Substitutions in a minibinder against the eIF2D SUI1 domain

The target was the SUI1 domain of human eukaryotic translation initiation factor 2D.

Target sequence: IDITLAQRASNKKVTVVRNLEAYGLDPYSVAAILQQRCQASTTVNPAPGAKDSLQVQIQGNQVHHLGWLLLEEY

Starting binder sequence: SIEERIERALQRPEYAEDIRRLANAVRAVENGDVSALREARRAMRALLEKIDERRRRRGGDDEDEEDQEIARLIVSLFFIALVRAKRLLNNQ

Backbone model:
């Protein structure tokens, strides 16, 4: 599972989660959970340069927030 | 590679001990030791608290870019450990 921070514009960032399928997770299900938990726009797209791989994009820099959410869930 | 990212993170003295603890615990979970998730959680919490503390001292602006890389790395590692542990428990 790989988490990166992409920049769409000078003040706009997107948190990108990749390789969920390799760990048996459904990207659409994860996106729904993250949208609810982060209260942020979340989409599922084809991963650039990858065949049959999806990525989850969450509006904003949610990396630190995601870290605390994962701790709370487990 | 994730291993190269771990090695770079270990060069940060303020995070090195907790990064090592997290990486070792994650490897243990990947090898089937689900109880190591407790250590992974402790290391993860310690790291997030340190990053939060540094953010407050800097006045609340965007994080230092190296701290952002640490955050991305530790969230990736912890997420992997959580998924692996859940899968191991479900297979019992």
């Amino acid at each position: 599972i790989d988490i990166t921070l992409a920049q769409r514009a000078s003040n706009k960032k997107v948190t990108v989660v990749r390789n969920l399928e390799a760990y048996g997770l459904d990207p659409y299900s994860v996106a729904a959970i993250l949208q609810q938990r982060c209260q942020a726009s979340t989409t599922v797209n084809p991963a650039p340069g990858a065949k049959d791989s999806l990525q989850v994009q969450i509006q904003g820099n949610q990396v630190h927030h995601l870290g605390w959410l994962l701790l709370e869930e487990y | 590679s994730i291993e190269e990212r771990i090695e770079r993170a270990l060069q940060r003295p303020e995070y090195a001990e907790d990064i090592r603890r997290l990486a070792n615990a994650v490897r243990a979970v990947e090898n089937g030791d689900v109880s190591a998730l407790r250590e992974a959680r402790r290391a993860m919490r310690a790291l997030l608290e340190k990053i939060d503390e540094r953010r407050r001292r800097r006045g609340g602006d965007d994080e230092d870019e190296e701290d952002q890389e640490i955050a991305r790395l530790i969230v990736s590692l912890f997420f992997i450990a959580l998924v692996r542990a859940k899968r191991l428990l479900n297979n019992q």

All structures and outcomes below were predicted rather than measured, and real binding may differ.

1. R5T was likely a wash. Binder Arg5, in helix 1, had formed a salt bridge with target Asp2, whereas the short, neutral threonine found no lasting partner. The bridge appeared dispensable, although new contacts elsewhere, including binder Arg55 with target His64, may have offset its loss. The starting design remained the incumbent.

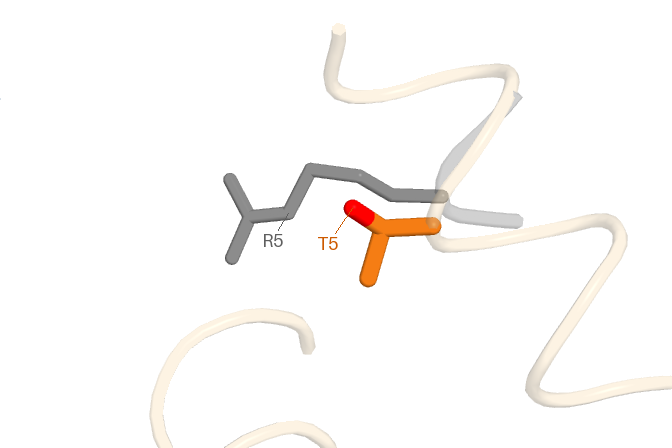
R5T with the old binder laid onto the new pose, the old side chain gray and the new one orange; target residues, blue in close-ups, were too distant to draw here. These views use one predicted model apiece and draw its polar contacts as dashes; only those that persist from model to model count as bonds in the text.

2. Between the incumbent and the I80R mutant, the better predicted binder was probably the incumbent. Binder Ile80, in helix 4, had rested against target Ile1 and Tyr23. Arginine kept both contacts and added a hydrogen bond to Tyr23, but that may not have repaid the cost of placing a charge on a largely nonpolar patch. Ile80 was retained.

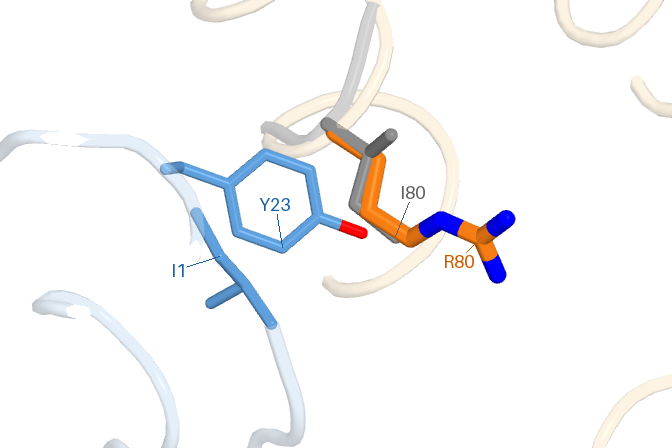
I80R beside target Ile1 and Tyr23.

3. With F79Y, binding was expected to increase relative to the incumbent. In binder helix 4, Phe79 had touched target Ile1, Leu20 and Leu70, while tyrosine lay against Ile1 and Tyr23. Binder Arg55, Gln68 and Ala71 also picked up target His64, Asn61 and Val63, respectively, as some other contacts lapsed. The added hydroxyl had no evident hydrogen bond to the target, so the gain may have come from a resettling of the interface. F79Y was carried forward.

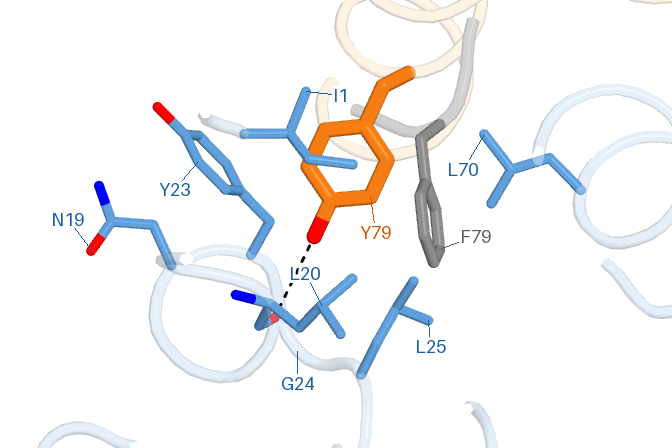
F79Y among target residues including Ile1, Leu20, Tyr23 and Leu70.

4. R45L likely made no difference to predicted binding. Binder Arg45, in helix 3, had leaned on target Trp68 and Leu71, and leucine did the same. This suggested that the hydrocarbon portion of arginine supplied the useful contact and that its charge mattered little. The incumbent stood.

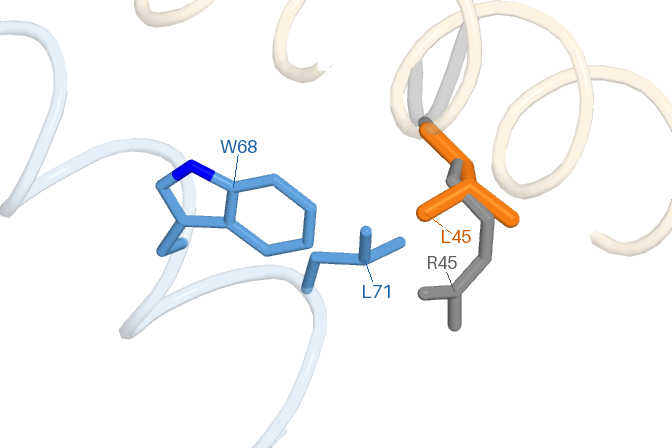
R45L next to target Trp68 and Leu71.

5. Of the incumbent and the D52N mutant, neither was predicted to bind better. Binder Asp52, in helix 3, had hydrogen-bonded to target Trp68, while the neutral asparagine only grazed His64 and Trp68. New hydrogen bonds from binder Lys86 and Arg87 to the target backbone at Gly24 and Ala22 may have compensated. The substitution was not kept.

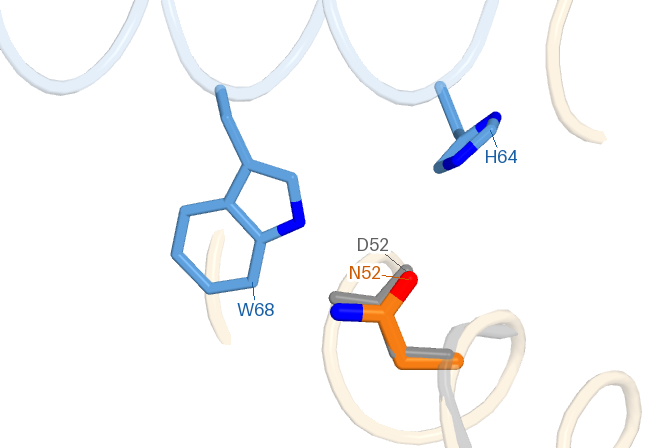
D52N near target His64 and Trp68.

6. Once M44Y was introduced, binding was expected to decrease. Binder Met44, in helix 3, had covered target Gly67 and Leu71. Tyrosine preserved that packing and hydrogen-bonded to the Gly67 backbone, but binder Arg41 lost its bond to the backbone of target Tyr74, and contacts with target Asn61 and Val63 lapsed. A rigid ring probably fitted this close approach to the target helix less well than flexible methionine, which stayed.

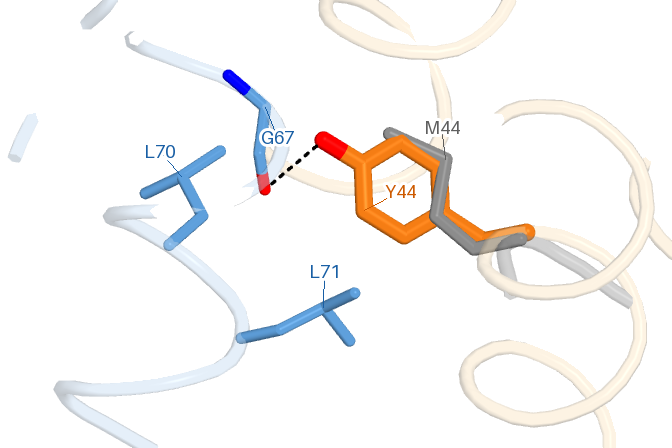
M44Y with target Gly67, Leu70 and Leu71, the old binder laid onto the new pose.

7. L48K was likely a severe setback. Binder Leu48, in helix 3, had sat against target Gly67 and Trp68. The mutant could not be placed reliably on the target, so its contacts could not be read. A plausible cause was that lysine brought a charge into a snug hydrophobic site with nothing to neutralize it. The mutant was discarded.

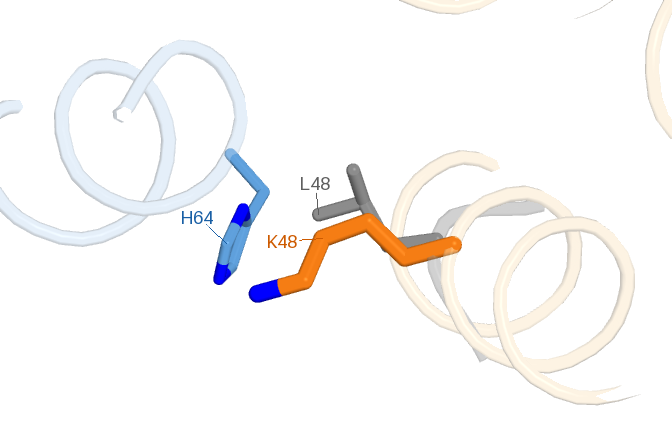
L48K with target His64, the old binder laid onto the new pose.

8. The E49L mutant and the incumbent were predicted to bind about equally well. Glutamate and leucine at this helix 3 position both touched target Trp68. Elsewhere, contacts were gained with target Leu5, Lys13 and Leu71 and lost with Ile1 and Ile3. A more hydrophobic neighbor for the tryptophan apparently offered no net benefit, and binder Glu49 remained.

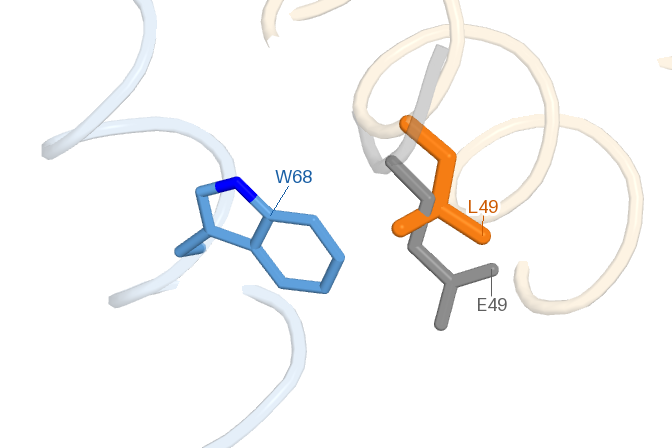
E49L beside target Trp68.

9. With R72E, binding was expected to rise above that of the incumbent. Binder Arg72, in helix 4, had touched only target Val63. Glutamate kept that contact, lay against target Thr4 and hydrogen-bonded to the backbone of Leu5, while the salt bridge between binder Arg5 and target Asp2 reappeared. A carboxylate can accept a hydrogen bond from an exposed strand amide, but closer packing or removal of the arginine could equally have explained the gain. R72E joined F79Y in the incumbent.

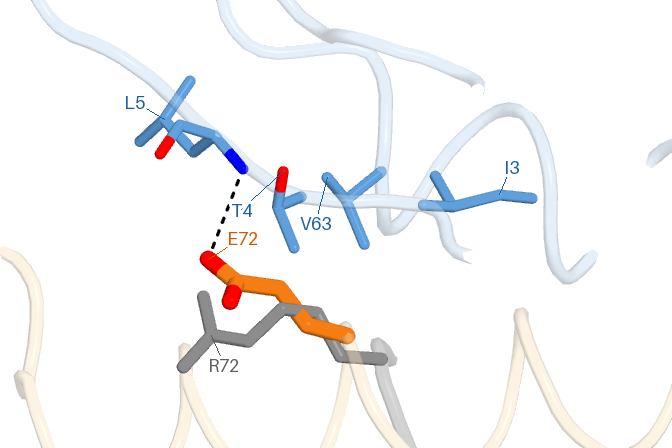
R72E with target Ile3, Thr4, Leu5 and Val63.

10. Y79W was likely a slight improvement. In the incumbent, binder Tyr79 had settled among target Ile1, Ile3, Leu20, Leu25 and Leu70. Tryptophan gave up Leu25 but reached Val17, Val30 and Leu66 as well. The larger ring seemed to fill this hydrophobic pocket more fully, perhaps at some cost, since binder Leu48 and Val75 drew away from target Leu71 and Val63. Trp79 was carried forward.

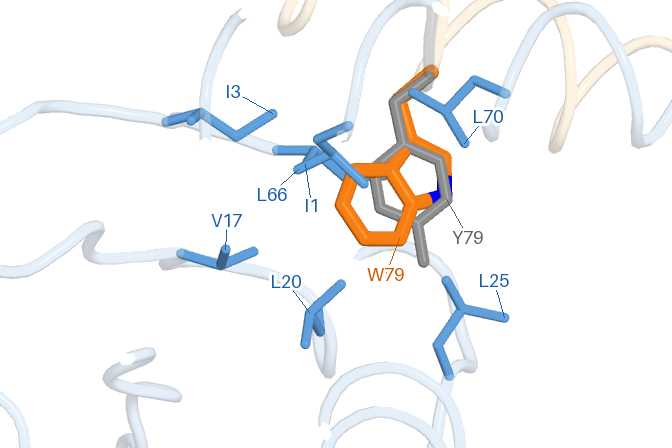
Y79W among target residues including Ile3, Val17, Leu20, Leu66 and Leu70.

11. Between the incumbent and the W79F mutant, neither emerged as the better predicted binder. Phenylalanine lost target Val17, Val30 and Leu66 and picked up Leu25, while binder Leu48 and Val75 recovered target Leu71 and Val63. The tie was surprising, as tyrosine had beaten phenylalanine and tryptophan had edged out tyrosine. Differences among the aromatic rings were perhaps small and dependent on the rest of the binder, which now carried Glu72. Trp79 stayed.

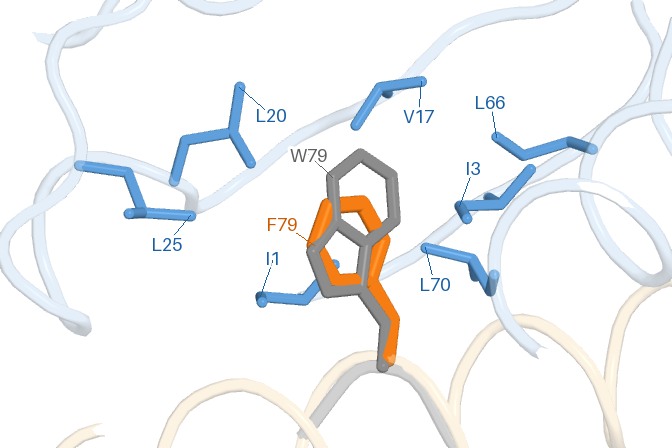
W79F among target residues including Ile1, Ile3, Leu20, Leu25 and Leu70.

12. After E72F, binding was expected to stay level with the incumbent. Binder Glu72 had contacted target Ile3, Thr4 and Val63 and hydrogen-bonded to the Leu5 backbone. Phenylalanine could not form that bond but lay against all the same residues. Neither the charge nor the bond therefore seemed essential, provided the side chain fitted along the target strand. Glu72 was kept.

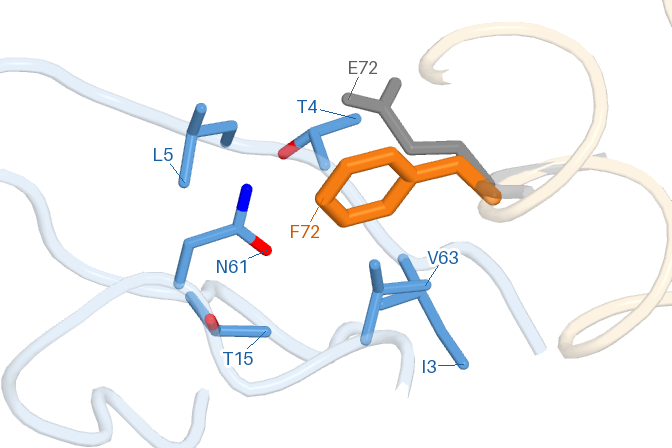
E72F with target residues including Ile3, Thr4, Leu5 and Val63.

13. Q68L was likely an improvement. Binder Gln68, in helix 4, had touched target Leu5 and hydrogen-bonded to Asn61. Leucine kept only the Leu5 contact, but a nonpolar partner probably suited that side chain better than an amide, which is costly to take out of water. Binder Ser76 also gained a hydrogen bond to the backbone of target Ile1. Q68L was added to the incumbent.

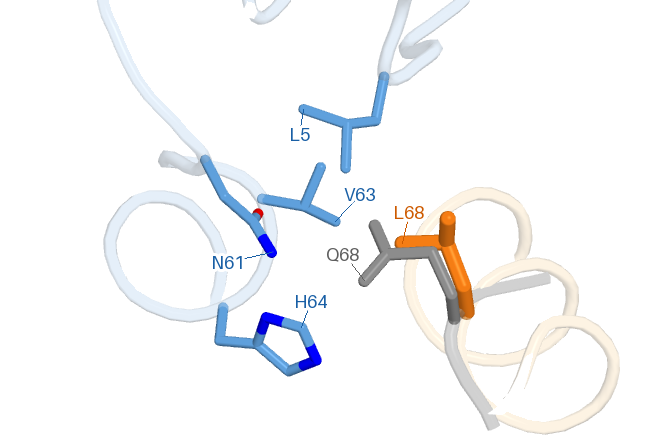
Q68L near target Leu5, Asn61, Val63 and His64.

14. Of the R55T mutant and the incumbent, the stronger predicted binder was the incumbent. Binder Arg55, in helix 3, had lain against target His64, and threonine made no persistent contact. Binder Leu48 and Ile51 engaged the histidine instead, apparently without making up the loss. The reach of arginine seemed to matter, and it was retained.

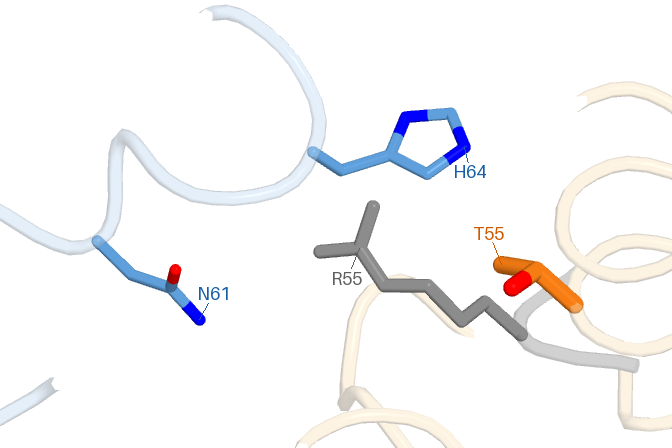
R55T near target Asn61 and His64.

15. With R87Q, binding was expected to hold steady. Binder Arg87, in helix 4, had rested on target Tyr23 and hydrogen-bonded to its backbone, whereas the shorter glutamine merely brushed it. These contacts near the end of the binder were perhaps too exposed to solvent to contribute much. The incumbent was unchanged.

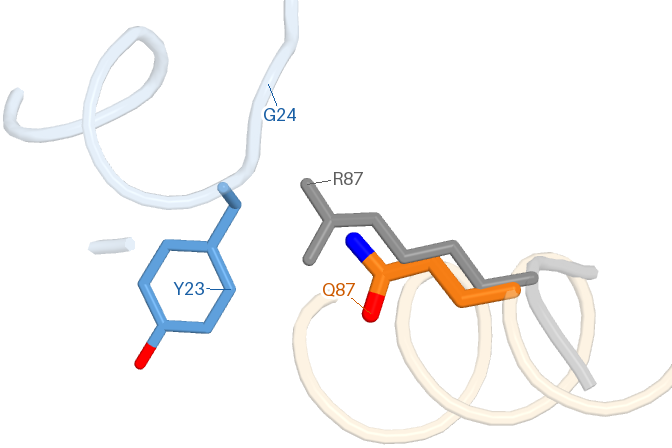
R87Q beside target Tyr23 and Gly24.

16. S76N was likely a large setback. Binder Ser76, in helix 4, had hydrogen-bonded to the target backbone at Ile1 and Ile3. Asparagine bonded to and touched Ile3 but let go of Ile1. The salt bridge from binder Arg5 to target Asp2 and the contact of binder Leu68 with target Leu5 also disappeared. Losses all along this stretch suggested that the bulkier amide disturbed a close fit between helix and strand. Ser76 stayed.

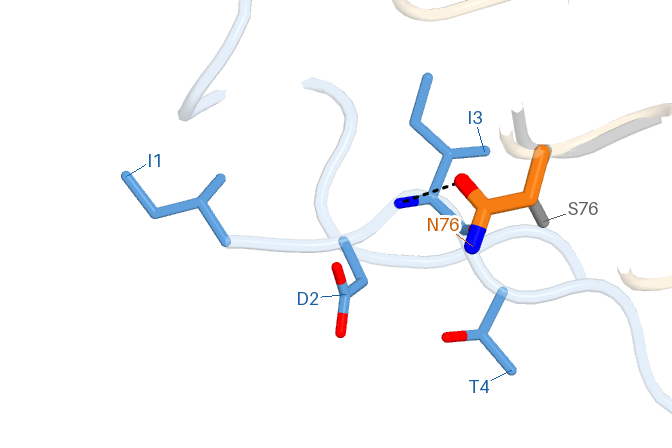
S76N with target Ile1, Asp2, Ile3 and Thr4.

17. Once R55V was made, binding was expected to fall below that of the incumbent. Valine lost the contact that binder Arg55 had made with target His64, although binder Leu48 and Ile51 again met the histidine. Threonine and valine differ in polarity but fared alike, pointing to their short reach or to their beta-branched shape, which helices tolerate poorly. The substitution was dropped.

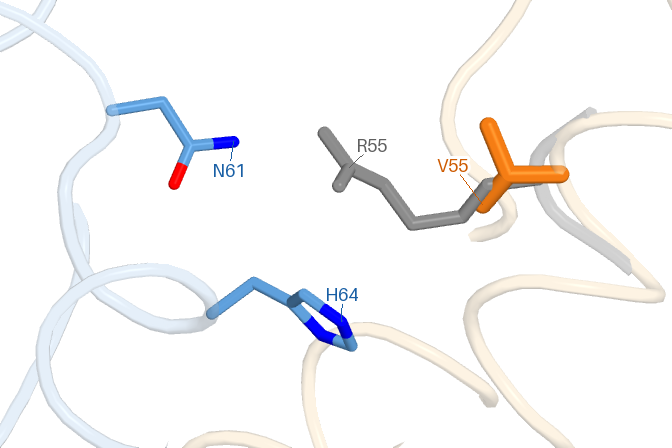
R55V near target Asn61 and His64.

The best design overall was mutant 13, which carried Q68L, R72E and F79W, the last reached by way of tyrosine. It was predicted to bind far better than the starting design, and its interface was modelled with confidence.

Final binder sequence: SIEERIERALQRPEYAEDIRRLANAVRAVENGDVSALREARRAMRALLEKIDERRRRRGGDDEDEEDLEIAELIVSLFWIALVRAKRLLNNQ

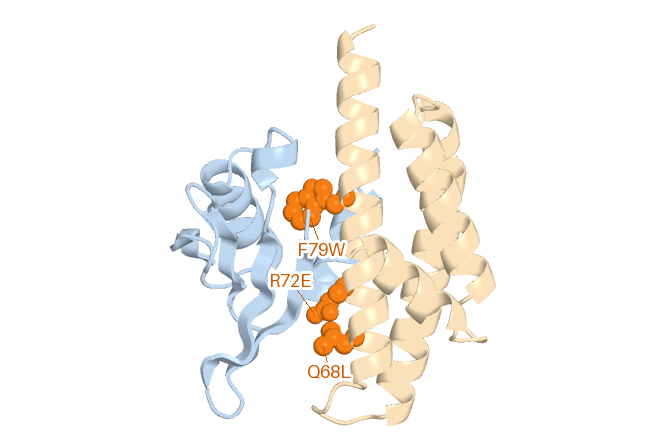
The whole final complex, with the target pale blue, the binder pale orange and the side chains that differ from the start as orange spheres.

The predictions favored a binder whose helix 4 fitted closely along target Ile1 to Leu5 and placed an aromatic ring in the pocket lined by target Ile3, Leu20 and Leu70. At that anchor, binder position 79, tryptophan was slightly preferred to tyrosine, and phenylalanine did about as well as tryptophan. Along the same helix, they favored leucine over glutamine at 68, glutamate or phenylalanine in place of arginine at 72, a small serine able to bond to the target backbone at 76, and probably isoleucine over arginine at 80.

On binder helix 3, the predictions favored nonpolar Met44 and Leu48 across target Gly67, Trp68 and Leu71, with a long Arg55 reaching target His64. Binder positions 5, 45, 49, 52 and 87 each tolerated the one substitution tried. An added hydrogen bond was no guarantee of better predicted binding, and fit appeared to count for more. The binder changes most disfavored were lysine at 48 and asparagine at 76, followed by tyrosine at 44 and short, branched side chains at 55.